The surface this binder covers is made of helices and neighboring loops on a DUF59 domain-containing protein from Nitrososphaerota. It offers methionines, tyrosines and other nonpolar side chains, mixed with amides and glutamates. Every structure and binding outcome here is computed, and nothing has been measured.

Target sequence: MDKEKVLDQIWENLSYVIDPEVGVSILDLNLVQKLELSDDGTVNIEVRMTTPACPAMLAYQLANDVVEALKKVPEVKKINFKLLDHYMADQINEAIKESLEEKPA

Starting binder: SDEEEDVEEILRLLARFLKFFRVLAKKAGVDYDAEEEEDAEEAIEAIEEIVKKLVEEAPEPGREKFRKLLEEVREYLKMFLEIIEAREEQNQ

The predicted pose of the binder on its target:
Amino acid sequence: MDKEKVLDQIWENLSYVIDPEVGVSILDLNLVQKLELSDDGTVNIEVRMTTPACPAMLAYQLANDVVEALKKVPEVKKINFKLLDHYMADQINEAIKESLEEKPA
Amino acid sequence: SDEEEDVEEILRLLARFLKFFRVLAKKAGVDYDAEEEEDAEEAIEAIEEIVKKLVEEAPEPGREKFRKLLEEVREYLKMFLEIIEAREEQNQ
Repeated sequence: MDKEKVLDQIWENLSYVIDPEVGVSILDLNLVQKLELSDDGTVNIEVRMTTPACPAMLAYQLANDVVEALKKVPEVKKINFKLLDHYMADQINEAIKESLEEKPA
Repeated sequence: SDEEEDVEEILRLLARFLKFFRVLAKKAGVDYDAEEEEDAEEAIEAIEEIVKKLVEEAPEPGREKFRKLLEEVREYLKMFLEIIEAREEQNQ
């Protein structure tokens, strides 16, 4: 694949993901802490929250929005997502992992 | 109608949250009786029931975070109920 073009598309899609507490793009808030694309189409992404006390339902929604933005890129074959710095991060990460192991409906 | 579309959007969001809370219950080893929900009020009640059981039955040390989660859930879902009730009052 052309990794530079795929990464450009990934970043563009992520730019539309809004932090629901602040109402601003997660890129403007520098919430994406890690983004790596492998030749096999695996993405490793780590995202932080603006505050560890953000309501868990909103943090889960943000995690889903990030994953959905990545899924829109056809070259992305596998997603490894990690939410950082949240009081429910372990639970949210497990829920996202199970969602990604299920087939999309 | 616009009211039907708003309720459908709320239901879709609630179904996503239900999936999250079902995963939490499963990982904590907590059983719950959740059926398929047909409207927003049923989905809200199911979510609150799952979280109440997490608070009551989950092993320590996770119980304190579930108490915090229950407070958040009640406050957040109250907003959804207020939207639904406002739509119903407009139609009377």

The binder lays helices 1 and 3 against this surface. Each step mutates the working design, the best so far, and is judged against it. Residues are the binder's unless labeled as the target's.

The first step combines F17M, L24A and L77W. Phe17 rests on target Met57 and Tyr60, Leu24 on target Met88 and Gln91, and Leu77 on target Met57. This variant appears in the model to impair binding. It has no reliable placement, so its contacts cannot be read. Reshaping several nonpolar side chains at once may spoil the fit.

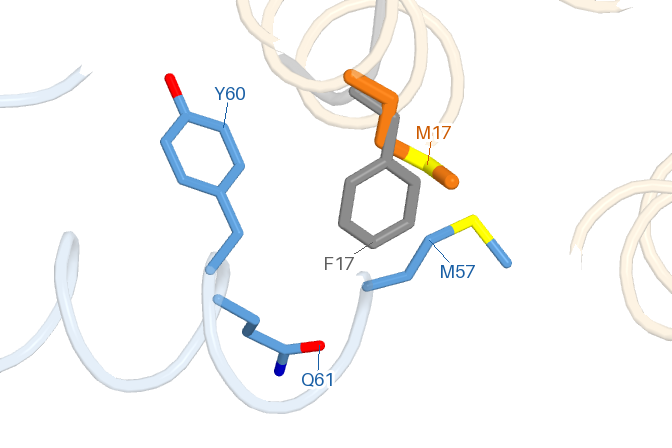
F17M near target Met57, Tyr60 and Gln61, with the old side chain gray, the new one orange and target residues blue. In every panel, a dashed line is a polar contact in that particular model; only those that persist from model to model count as bonds in the text.

Next come F20Y, V23L and K65M. Phe20 sits against target Tyr60, Ile92 and Ala95, Val23 against target Ala95 and Glu98, and Lys65 against target Tyr87 and Met88. The prediction is much weaker binding, with no trustworthy pose. Burying a tyrosine hydroxyl could be costly, though no mutation is isolated.

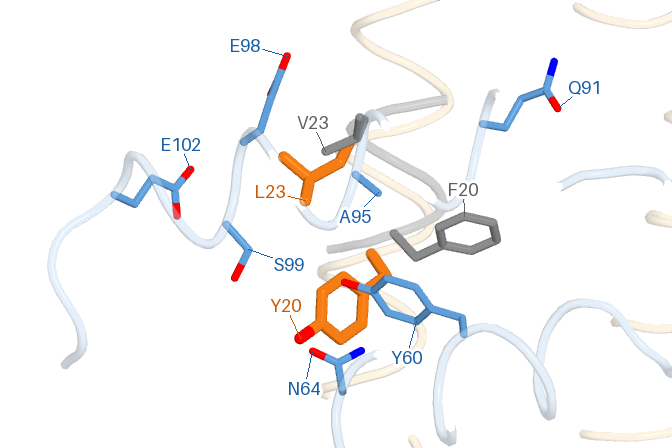
F20Y and V23L laid onto the earlier pose, near target Tyr60, Ala95 and Glu98.

R16L, F20M and E72R alter both helices. Arg16 touches target Tyr60 and Asn64 and hydrogen-bonds to target Gln61, and Phe20 covers target Ile92 and its neighbors. Glu72 touches target Pro55 and hydrogen-bonds to target Tyr87 and the Ala56 backbone. The variant is dropped, with far worse predicted binding. Its placement is uncertain, perhaps because an aromatic ring and a hydrogen-bond acceptor disappear together.

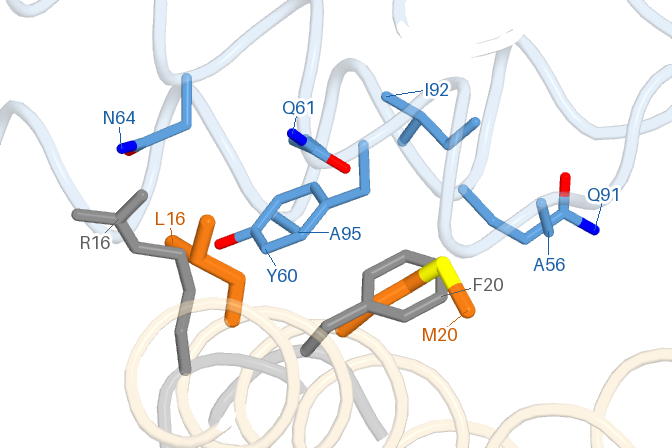
F20M and R16L near target Tyr60, Gln61, Asn64 and Ile92.

With F17I, F20H and Y76F, the step changes both phenylalanines flanking target Tyr60, along with Tyr76, which lies on target Met57 and Leu58. Modeled together, these appear to impair binding severely. No dependable complex emerges. Histidine may be too polar for position 20, but the other mutations could contribute.

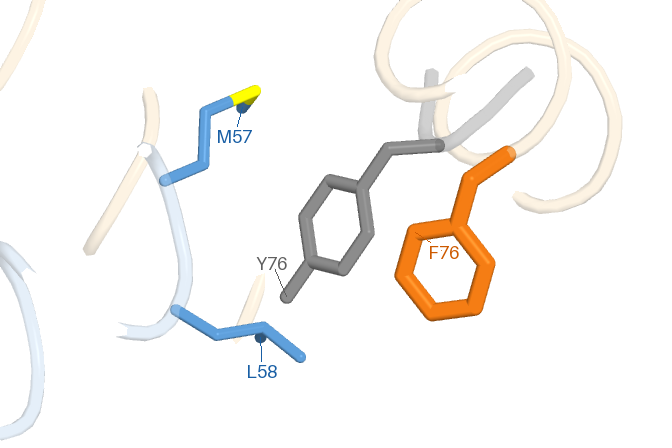
Y76F laid onto the earlier pose, near target Met57 and Leu58.

R16E and K26R both lie on helix 1, where Arg16 bonds to target Gln61 and Lys26 only grazes target Glu98. This variant is predicted to bind better and becomes the working design. Arg26 forms a salt bridge with target Glu98, while Glu16 just brushes target Tyr60 and Asn64. Leu13 gains contact with target Gln61, and Lys19 loses its salt bridge to target Glu102. Arginine's longer reach plausibly helps, although the pair shares the credit.

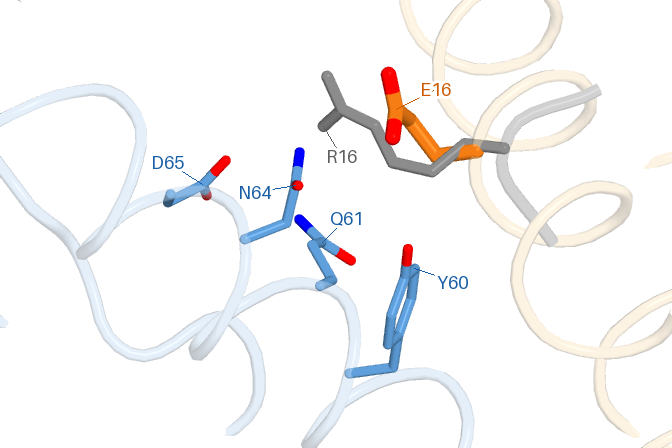
R16E near target Tyr60, Gln61, Asn64 and Asp65.

E9K, K68M and E72D follow. Glu9 skims target Gln61, Lys68 leans on target Tyr87, and Glu72 spans target Pro55, Ala56 and Tyr87. The variant is dropped for weaker predicted binding. Lys9 finds no lasting partner, and Met68 still meets target Tyr87. Asp72 keeps only its hydrogen bond to that tyrosine, suggesting that aspartate is too short to reach the target backbone too.

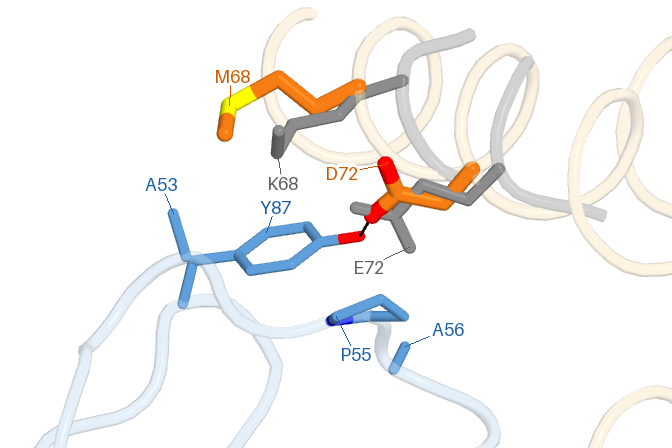
E72D and K68M near target Pro55, Ala56 and Tyr87.

The next combination is V23H, F66V and Y76Q. Val23 touches target Ala95 and Glu98, Phe66 grazes target Met88, and Tyr76 covers target Met57 and Leu58. In the model, binding suffers greatly. The pose is unreliable; polar replacements may suit these packing sites poorly, or shrinking Phe66 may unsettle the binder itself.

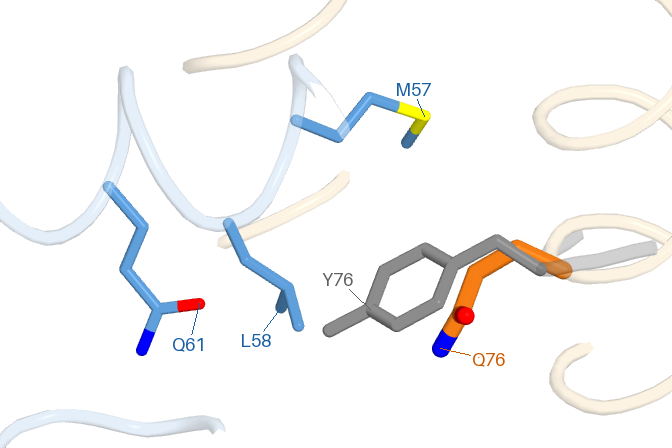
Y76Q laid onto the earlier pose, near target Met57, Leu58 and Gln61.

F20Y returns with R26H and K27Y. Phe20 rests by target Ile92, while Arg26 and Lys27 form salt bridges with target Glu98 and Glu94, respectively. Predicted binding is far worse, again without a credible pose. Losing positive charge beside the glutamates could hurt. Every variant replacing Phe20 has also fared very badly, though none changes it alone.

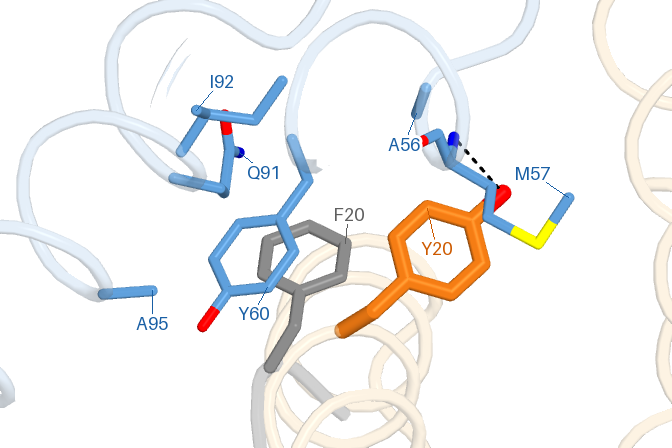
F20Y near target Met57, Tyr60, Ile92 and Ala95.

E60P and M79R replace helix 3 residues that make no sustained contact with the target. The prediction shows no gain and no loss, so the working design stands. Neither new residue engages the target, which probably explains the indifference.

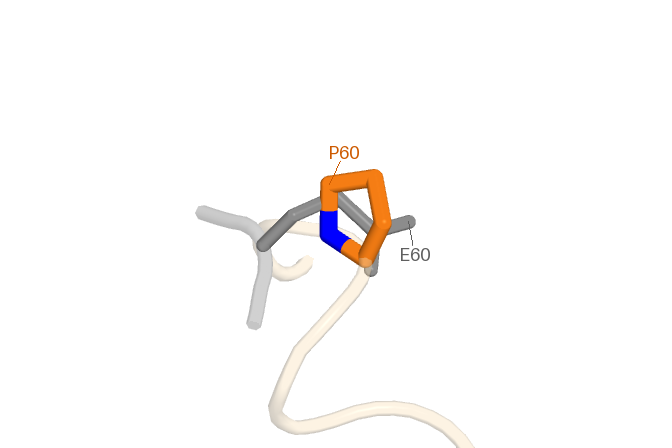
E60P, with no target residue close enough to draw.

P61E, K65M and M79R also fall in helix 3. Of the old residues, only Lys65 steadily touches the target, at its Tyr87 and Met88. The modeled variant appears to enhance binding, and all three mutations are carried forward. Met65 keeps those contacts and adds target Gln91, while Leu24 and Leu69 gain packing against target Met88. Glu61 and Arg79 stay clear of the target. Uncharged methionine plausibly suits this greasy patch, and removing a proline may steady the helix. Still, K65M appeared in an unfavorable combination earlier and is never isolated.

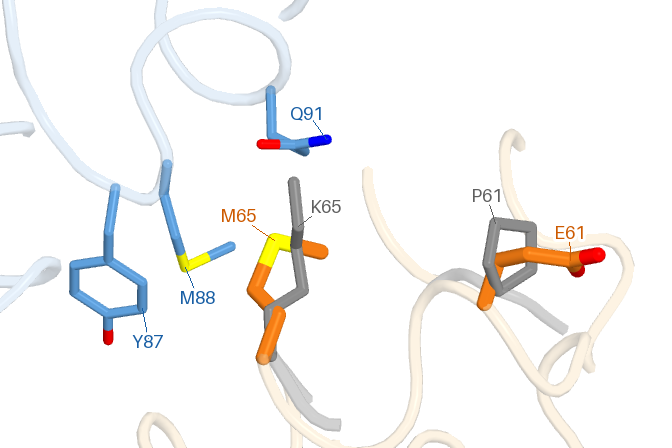
K65M and P61E near target Tyr87, Met88 and Gln91.

K27P and K68E replace two lysines: Lys27, now only brushing target Glu94 and Glu98, and Lys68, resting on target Tyr87. Predicted binding is much worse. Pro27 makes no lasting contact and Glu68 hardly reaches target Tyr87. Glu72 also stops packing against that ring, settling against target Ala56. Proline may distort helix 1, while Glu68 may repel nearby Glu72.

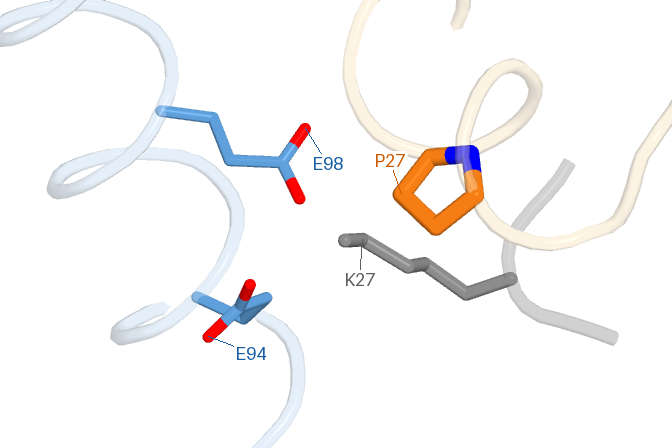
K27P near target Glu94 and Glu98.

Y76V alone trims the side chain covering target Met57 and Leu58. Predicted binding shows neither gain nor loss, and Tyr76 stays. Val76 touches only target Met57, suggesting that the contact with target Leu58 contributes little.

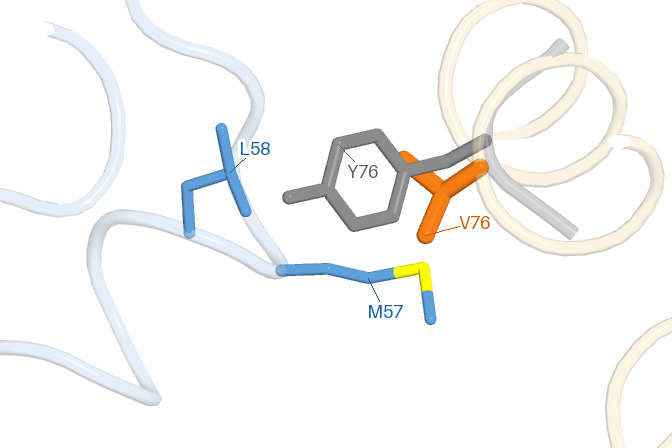
Y76V near target Met57 and Leu58.

F17M, V23F and K68R come next. Phe17 currently contacts target Met57, Tyr60 and Gln61, Val23 meets target Ala95 and Glu98, and Lys68 meets target Tyr87. Modeled binding appears unaffected, and none is adopted. Phe23 adds target Glu94, Arg68 retains target Tyr87, and Met17 keeps only target Met57. Phe20 and Tyr76 gain contacts, but Val73 and Leu77 leave target Met57, and Leu13 leaves target Gln61. Gains and losses may cancel.

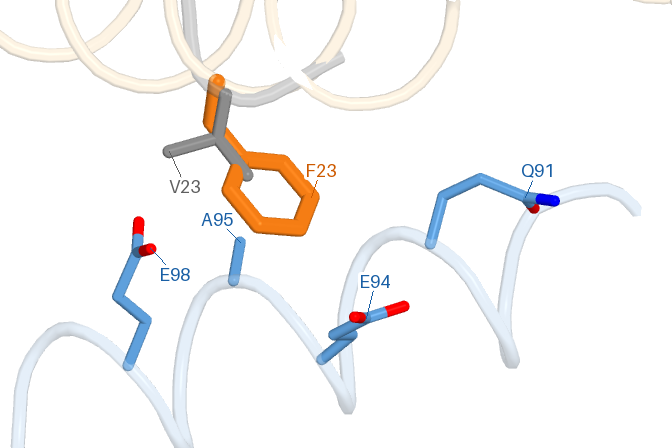
V23F near target Gln91, Glu94, Ala95 and Glu98.

V23A shrinks the valine lying on target Ala95 and Glu98. The variant is predicted to bind about the same, so valine remains. Ala23 scarcely reaches either residue, and Phe17 loses target Tyr60. Valine's packing here apparently adds little.

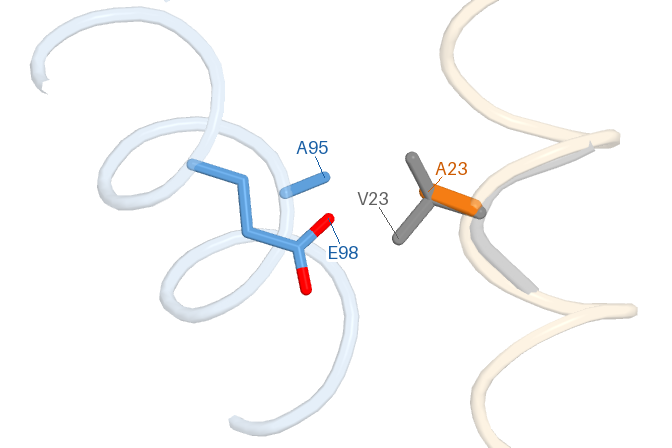
V23A near target Ala95 and Glu98.

V23F now enlarges that same valine, beside target Ala95 and Glu98, with no other mutation. This one is kept, with better predicted binding. Phe23 covers target Glu94, Ala95 and Glu98, and Glu16 gains packing on target Tyr60 as Phe17 loses it. The broad ring likely covers the small alanine and the glutamates' carbon stems better than valine can. This suggests that F17M, K68R or both masked its benefit earlier.

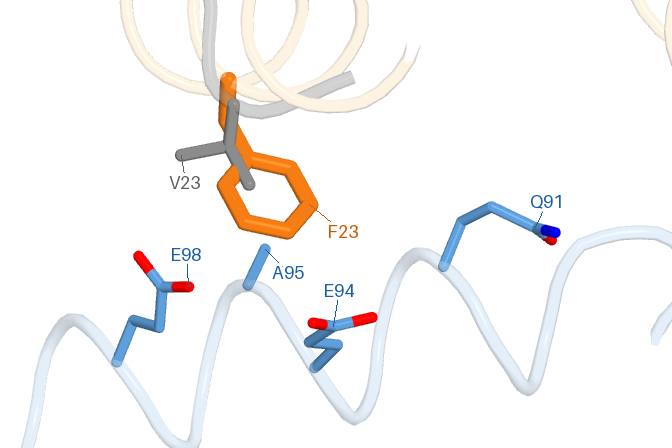
V23F alone, near target Gln91, Glu94, Ala95 and Glu98.

Y76V is tried again with Phe23 present, Tyr76 still lying on target Met57 and Leu58. Binding appears unaffected in the model, so tyrosine is retained. Val76 again keeps only target Met57, supporting the inference that a ring is optional here.

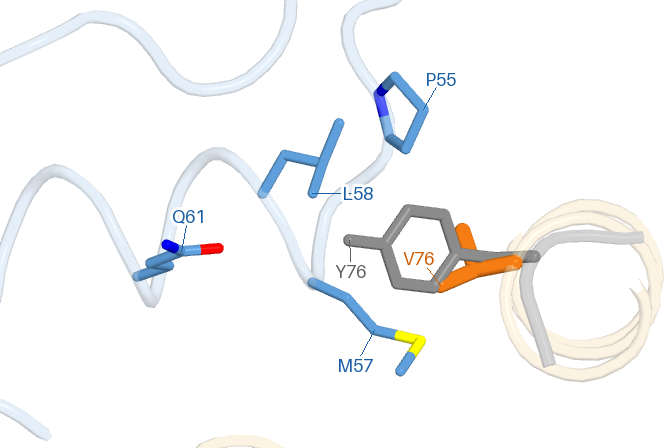
Y76V near target Pro55, Met57, Leu58 and Gln61.

The best design overall carries R16E, V23F, K26R, P61E, K65M and M79R. Its interface is confidently modeled, and its predicted binding is far better than the starting binder's.

Final binder: SDEEEDVEEILRLLAEFLKFFRFLARKAGVDYDAEEEEDAEEAIEAIEEIVKKLVEEAPEEGREMFRKLLEEVREYLKRFLEIIEAREEQNQ

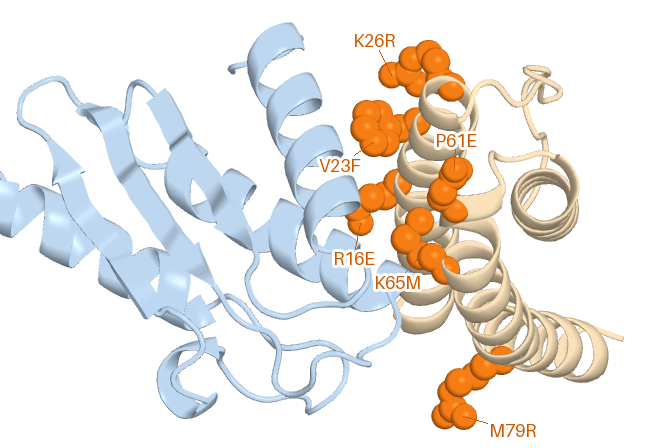
The final complex, with the target pale blue, the binder pale orange and side chains that differ from the start shown as orange spheres.

The predictions favor a nonpolar center on this target. Phe17, Phe21, Val73 and Leu77 surround target Met57, Phe20 meets target Tyr60, Ile92 and Ala95, and Leu24, Met65 and Leu69 cover target Met88. The clearest single gain is a phenylalanine at position 23, over target Ala95, while position 76 accepts tyrosine or valine. Around this center, they favor long positive side chains at 26 and 27 facing target Glu94 and Glu98, lysine at 68 on target Tyr87, and a glutamate at 72 that reaches both target Tyr87 and the Ala56 backbone. They argue against replacing Phe20, shortening or reversing the charge of Glu72, and pairing proline at 27 with an acid at 68, though these cautions all rest on combined mutations.